Fitting a minibinder to an HD-GYP domain-containing protein

How do you cover a greasy surface while satisfying the charges around it? That is the problem at this site on an HD-GYP domain-containing protein from a Clostridiaceae bacterium. Its helices present leucines, isoleucines and aromatic rings, with acidic, basic and hydroxyl groups close by.

Here is the target: MLKNSNIFPYHSCIGILHHHEKFNGTGYPSGLSGEEISLLGRIITISDVYDALTSDRPYRKALFPSEAVEYIMGGCGTLFDPNITNAFVKIIAPYPVGACVKLSNNKSGIVVKNYPDFCLRPKVKILFHDDTPVDPYFIDLKNDANARDVVIVGMADF

And here is our starting binder, with 63 residues and three helices: DEEDEEYEKYMEELEEAIEKFFKNDGEDNEELLEELLKFFIIFFKKFGVKEPLFELFKKLLKR

Backbone model:
Amino acid sequence: MLKNSNIFPYHSCIGILHHHEKFNGTGYPSGLSGEEISLLGRIITISDVYDALTSDRPYRKALFPSEAVEYIMGGCGTLFDPNITNAFVKIIAPYPVGACVKLSNNKSGIVVKNYPDFCLRPKVKILFHDDTPVDPYFIDLKNDANARDVVIVGMADF
Amino acid sequence: DEEDEEYEKYMEELEEAIEKFFKNDGEDNEELLEELLKFFIIFFKKFGVKEPLFELFKKLLKR
Repeated sequence: MLKNSNIFPYHSCIGILHHHEKFNGTGYPSGLSGEEISLLGRIITISDVYDALTSDRPYRKALFPSEAVEYIMGGCGTLFDPNITNAFVKIIAPYPVGACVKLSNNKSGIVVKNYPDFCLRPKVKILFHDDTPVDPYFIDLKNDANARDVVIVGMADF
Repeated sequence: DEEDEEYEKYMEELEEAIEKFFKNDGEDNEELLEELLKFFIIFFKKFGVKEPLFELFKKLLKR
């Protein structure tokens, strides 16, 4: 570890100038790519995009956190630094424990467990099928082989 | 003025997190990277604009 130095302000300043750069070099103002973009700039880029996607705009309603995570993951390696994207996914819980979710097979329920390596594939306690109550049971989206093709399609109201 | 005090405290904590990150080679430390990301994500949620970052950077540069 290096001793303290006065270069800290340059890293902070450069970060704000670079946060509109895209990892694949299609951003602005300079068209920087990869590690040419300061580390702070790469961090701020993901944070800024996440906030923009999850905030209301005059022309677009806010996305759910899960939708914003999907967008950011889809830009991994193109818009966003892969290592920072991976760290971002670990700290965002798009389907937190207690969240009410609806599945693509018309079942819905409550998230009971998350998996950090598979944040979009939680374990769900199923309470409804076609909006009709059922005896509770679990679908583990990560680990159940017969749930491979089942995805969360949105939040549910109970 | 409690909101101004909350803002100033948060900006101090963010400044400290940035210092910690760079002093400890945070690029090679996943835990420090996650910590710094959390600060920026919360920052944008709390304030919604980039102007406070400009003020922080002006302060750090002393121009």

Binder helix 2 lays L33, L37, F40, I41 and F44 along a stretch of target that includes I43, I44, A87 and F88. Helix 1 reaches the target's L39 and L40, and helix 3 meets its C13 and I16. Every structure here is computed, and every outcome is inferred from those models, with nothing measured. Each round starts from the best design so far and is compared with it.

Round 1. We begin with F to Y at position 57, and predicted affinity holds steady. The ring, in helix 3, stays on the target's C13 and I16 and trades S12 for L17. The added hydroxyl seems tolerated without earning anything, so we keep the starting design.

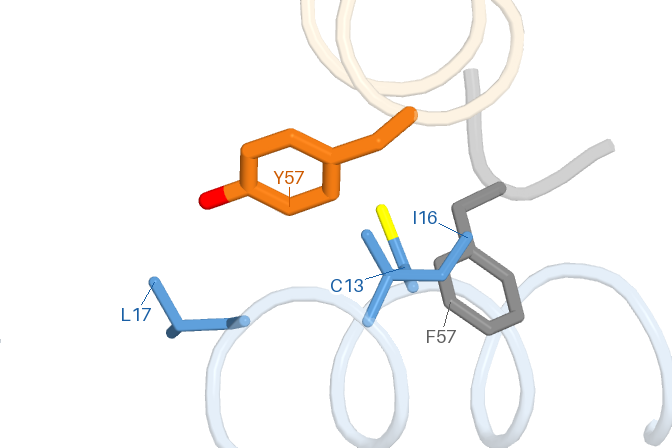
F to Y at position 57 near target C13, I16 and L17, with the old binder laid onto the new pose, the old side chain gray, the new orange and the target's residues blue. These views use one predicted model apiece and draw its polar contacts as dashes; the text follows the consensus of the predictions, so the two can differ.

Round 2. Take Y to D at position 10, K to R at 38 and K to R at 45, and predicted affinity falls. The model no longer places the binder reliably. Beforehand, binder Y10 has no regular partner, K38 lies against target I91, and K45 touches target Y50 and hydrogen-bonds to T54. We cannot single out a cause, and we keep none.

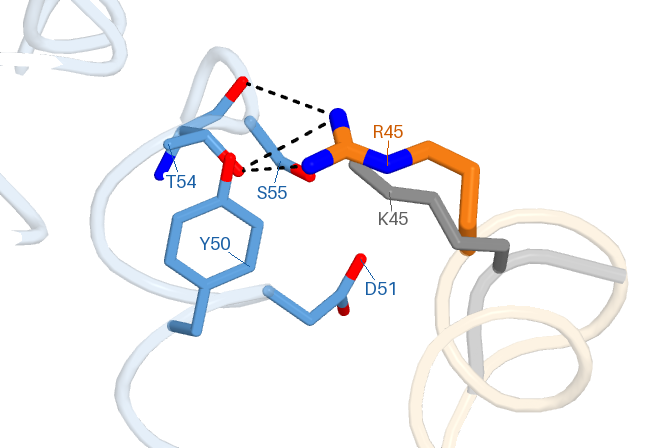
K to R at position 45, with target Y50, D51, T54 and S55.

Round 3. With E to Q at position 34, predicted affinity rises. Both side chains rest on the target's A87 and I91 from helix 2, while binder F22 newly reaches target P9. A neutral amide probably costs less than a carboxylate to hold against nonpolar groups. This becomes the best design so far.

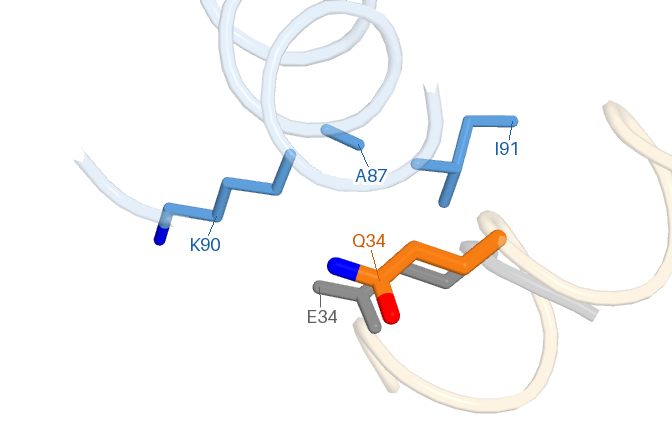
E to Q at position 34, with target A87, K90 and I91.

Round 4. K to R at position 45, on its own, leaves predicted affinity about level. Arginine preserves the salt bridge to target D51 and the hydrogen bond to T54, though it loses the bond to T54's backbone. Either positive side chain appears to suit this polar corner. Lysine stays.

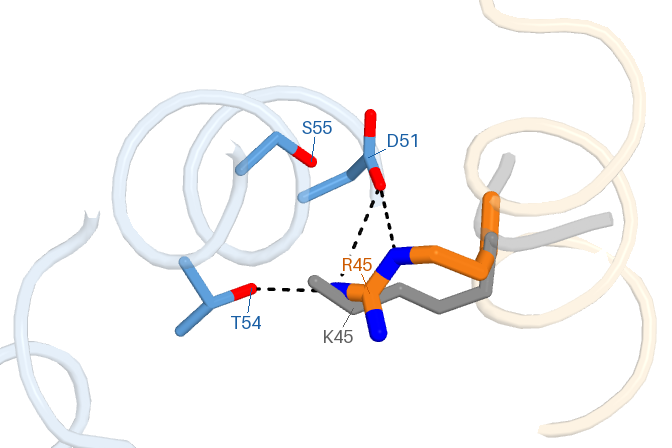
K to R at position 45, with target D51, T54 and S55.

Round 5. Now D to L at position 25: predicted affinity falls. The aspartate sits in a binder loop with no lasting target contact, and the leucine variant has no dependable placement, so contacts offer no explanation. Perhaps aspartate helps shape the turn. We leave it in place.

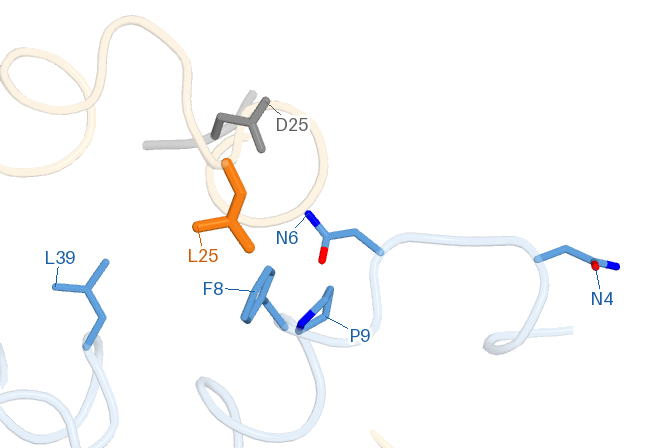
D to L at position 25, with target N4, N6, F8, P9 and L39.

Round 6. When we combine E to D at position 27 with L to W at 60, predicted affinity falls. The shorter loop acid still touches target L39, and tryptophan adds target P9 to the leucine's contact with F8. However, binder F22 loses P9 and binder F57 loses target L40. The big ring may displace its neighbors, though neither substitution is tested alone. Both are dropped.

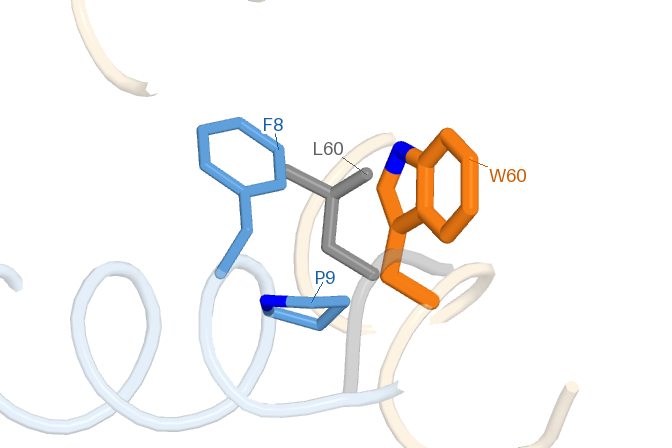
L to W at position 60, with target F8 and P9.

Round 7. L to A at position 33, L to V at 37 and K to Y at 50 come together, and predicted affinity falls steeply. No convincing complex emerges. The original leucines both cover the target's I43, I84 and A87, and the lysine pairs with its D48. Shrinking the hydrophobic face and removing a salt bridge could each hurt. We discard the set.

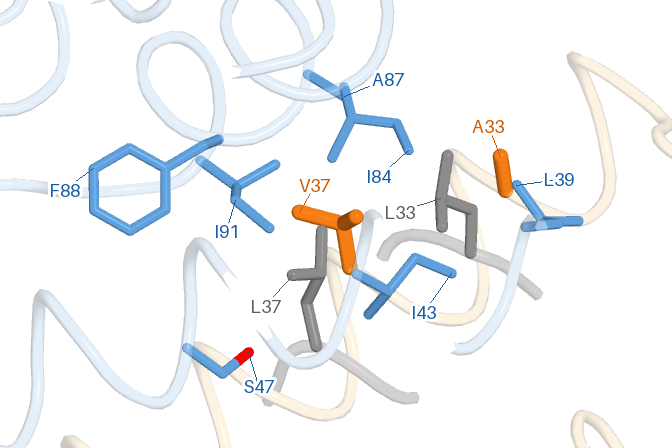
L to V at position 37 and L to A at 33, with target I43, I84, A87, F88 and I91.

Round 8. After F to Y at position 22, E to V at 30 and F to Q at 57, predicted affinity is much the same. Binder Y22 shifts toward target I7 and H11 and hydrogen-bonds to the backbone of L40. Binder V30 gives up the salt bridge to target K90, and Q57 holds target I16 but releases L40 and I44. Gains may be offsetting losses. Nothing carries forward.

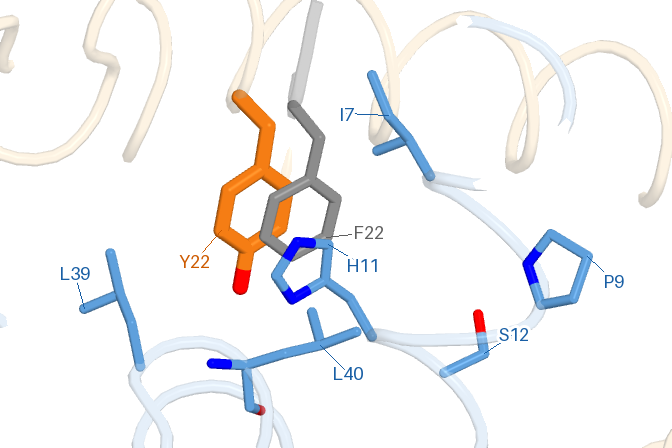
F to Y at position 22, with target I7, P9, H11, S12, L39 and L40.

Round 9. Pair E to D at position 30 with F to H at 40, and predicted affinity falls sharply, with the binder's position left uncertain. The glutamate had paired with target K90, and the phenylalanine had covered target L40, I43 and I44. I suspect the polar histidine on that greasy patch, since round 8 absorbs the loss of the salt bridge, but this is an inference. We keep neither.

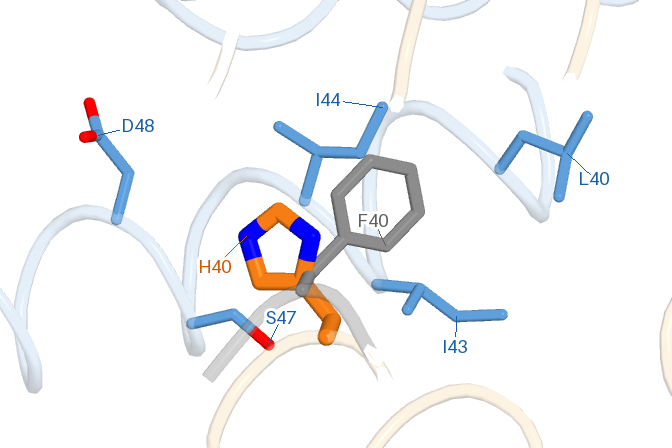
F to H at position 40, with target L40, I43, I44, S47 and D48.

Round 10. With E to R at position 51 and F to Y at 57, predicted affinity rises. Tyrosine moves off the target's L40 and I44 onto C13 and L17, retaining I16. Binder K45 gains a hydrogen bond to target S55, while binder K50 loses its salt bridge to D48. Position 51 has no persistent contact either way. Since tyrosine alone is neutral in round 1, the charge reversal may help indirectly, perhaps through the target's nearby acids. Both go forward.

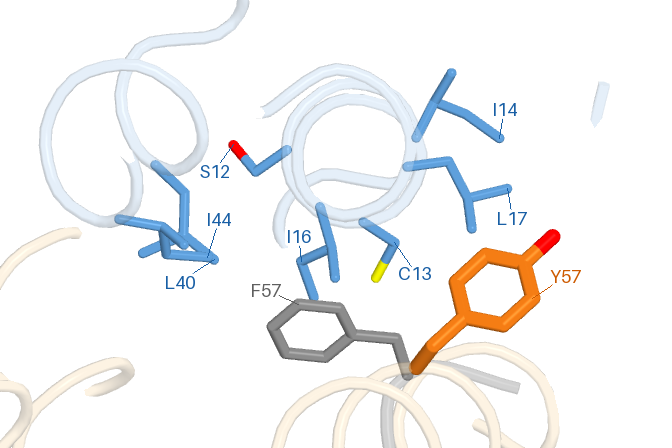
F to Y at position 57, with target S12, C13, I16, L17, L40 and I44.

Round 11. Next come Y to D at position 10, V to S at 49 and L to I at 53, and predicted affinity rises. Where valine simply leaned on target D48, serine hydrogen-bonds to it, a plausibly better match for a carboxylate. Isoleucine keeps target H19 and I44 but lets go of I16 in this model, and binder position 10 stays clear of the target. The credit belongs to the group, and we adopt all three.

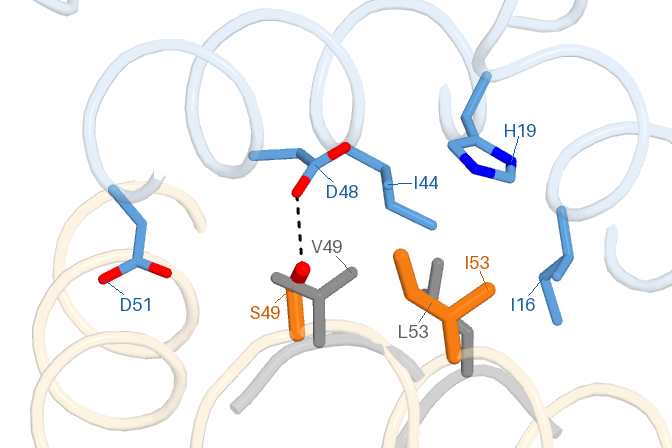
L to I at position 53 and V to S at 49, with target I16, H19, I44, D48 and D51.

Round 12. In this new background, K to R at position 45 makes no real difference to predicted affinity. As in round 4, the links to target D51 and T54 survive, apart from the backbone hydrogen bond. The larger charged group seems to add nothing, so lysine remains.

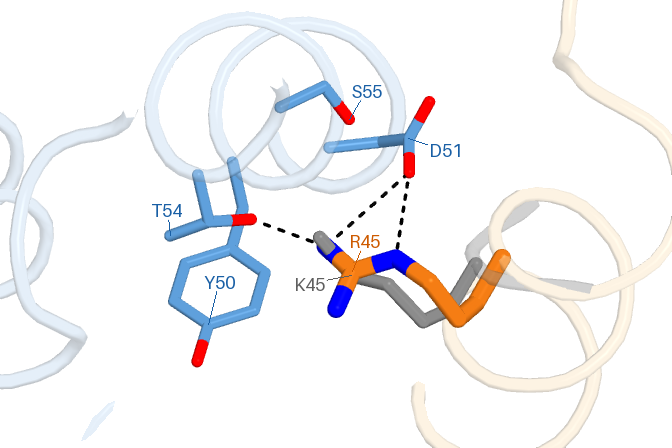
K to R at position 45, with target Y50, D51, T54 and S55.

Round 13. For I to T at position 18, predicted affinity rises. Isoleucine had no consistent partner, whereas threonine meets target F8, as binder M11 and L14 now do too. Binder F22 gains target I7, although some packing on target I43 and D51 is lost. The smaller side chain may let helix 1 settle around F8. We carry threonine forward.

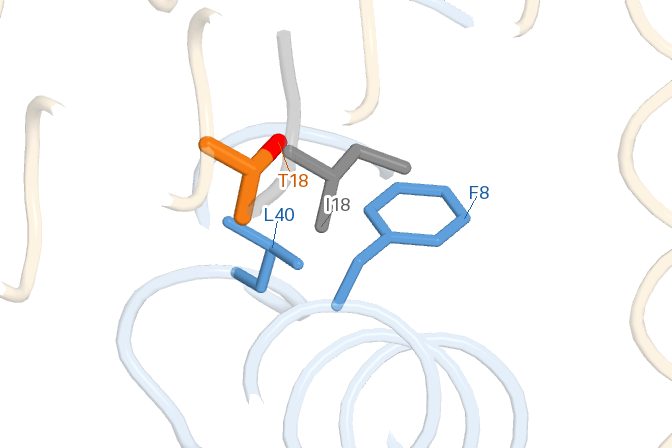
I to T at position 18, with target F8 and L40.

Round 14. Make T to Q at position 18 and Y to I at 57, and predicted affinity falls a long way. Glutamine leaves target F8 to touch L40 and hydrogen-bond to S12, while isoleucine loses the tyrosine's hold on target I16. The whole binder shifts, and its E19, F22 and K23 come off target I7. So a new hydrogen bond is no guarantee of improvement. Both substitutions are set aside.

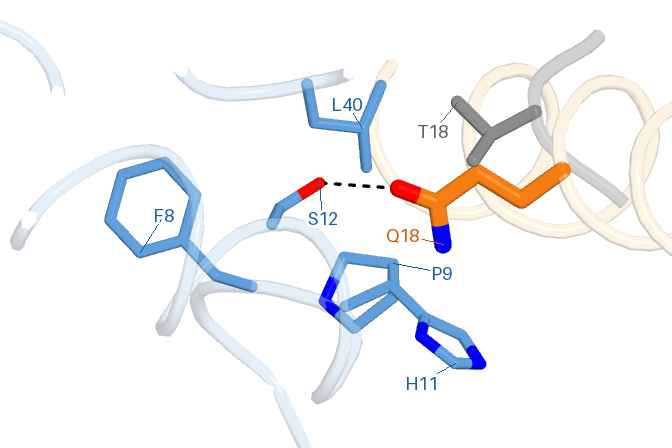
T to Q at position 18, with target F8, P9, H11, S12 and L40.

Round 15. With L to W at position 37, Y to F at 57 and L to F at 60, predicted affinity falls heavily. The model cannot settle on a binding arrangement. Previously, binder L37 fitted against target I84, A87, F88 and I91, Y57 against I16, and L60 against C13 and L17. Phenylalanine at 57 serves in earlier designs, so crowding at 37 or 60 seems likelier. None is retained.

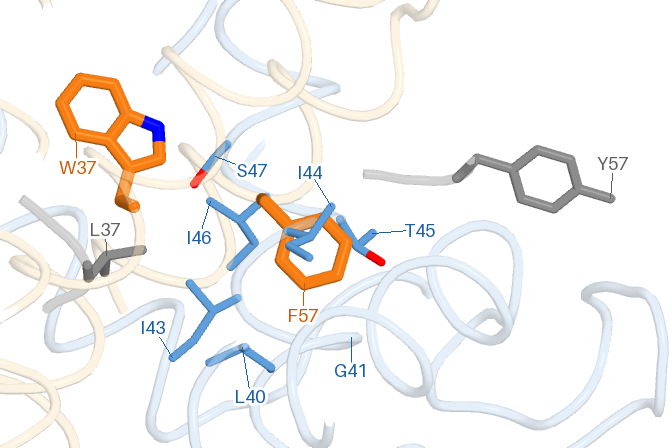
L to W at position 37 and Y to F at 57, with the variant laid onto the earlier design's pose near target L40, I43, I44 and S47.

Round 16. E to F at position 19, L to M at 36 and L to F at 37 arrive together, and predicted affinity falls. Binder F19 moves from target I7 to F8, which binder M11, L14 and E15 all lose. Methionine loses target I43, and binder F37 trades target A87 and I91 for I43 and I46. The new rings may disturb existing packing, so we keep the previous design.

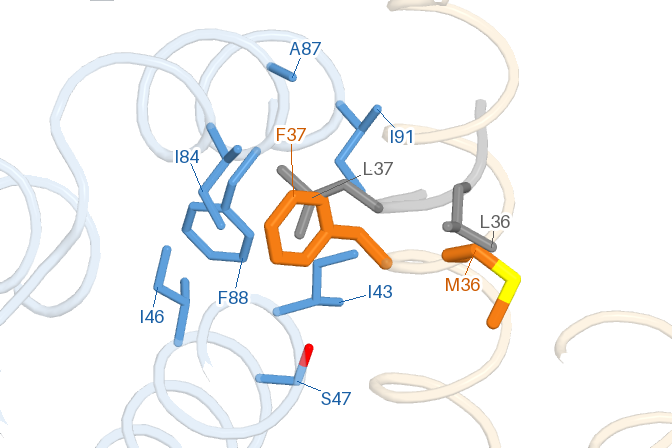
L to F at position 37 and L to M at 36, with target I43, I46, I84, A87, F88 and I91.

Round 17. Take F to L at position 21, E to F at 30 and L to V at 33, and predicted affinity falls markedly. Leucine still touches target L39, phenylalanine replaces the salt bridge to target K90 with packing on A87 and K90, and valine trades target A87 for I84. Meanwhile, binder L14 and T18 lose target F8, and E19 loses I7. That loosening of helix 1 may matter, but we cannot assign it to one substitution. We keep none.

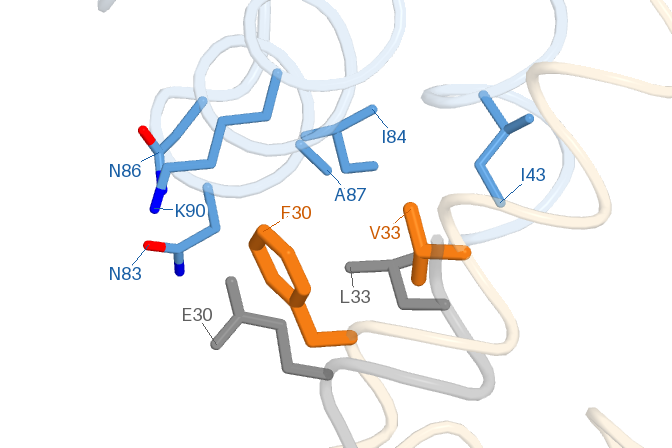
L to V at position 33 and E to F at 30, with target I43, N83, I84, A87 and K90.

The best design overall is therefore the one from round 13: DEEDEEYEKDMEELEEATEKFFKNDGEDNEELLQELLKFFIIFFKKFGSKRPIFELYKKLLKR

It carries D10, T18, Q34, S49, R51, I53 and Y57. Its interface is modelled with confidence, and its predicted affinity is far above the start's.

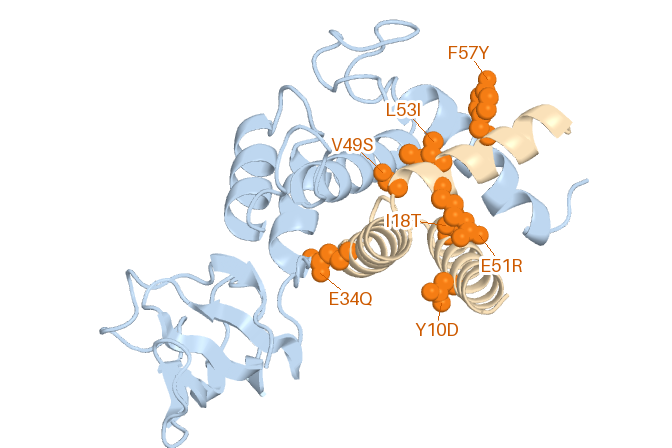
The whole final complex, with the target pale blue, the binder pale orange and the side chains that differ from the start as orange spheres.

So what does this target want? The predictions favor a hydrophobic face on binder helix 2, with L33, L37, F40, I41 and F44 covering the target from L40, I43 and I44 across to A87, F88 and I91. Beside that face, they prefer neutral glutamine to glutamate at 34. On helix 1, they favor a small threonine at 18, with neighboring residues gathered around target F8 and I7. On helix 3, the best design puts I53, L56 and Y57 against target I16.

At the acidic edge, the favored design has a positive side chain at 45, where lysine and arginine do about equally well against target D51. It also has serine at 49 bonding to target D48 and D51, and arginine at 51, though both of these arrive with other substitutions.

The predictions discourage leucine at loop position 25. They also disfavor combinations that resize the leucines at 33 or 37, put histidine at 40 or place a large ring at 60, although none of those changes is tested alone.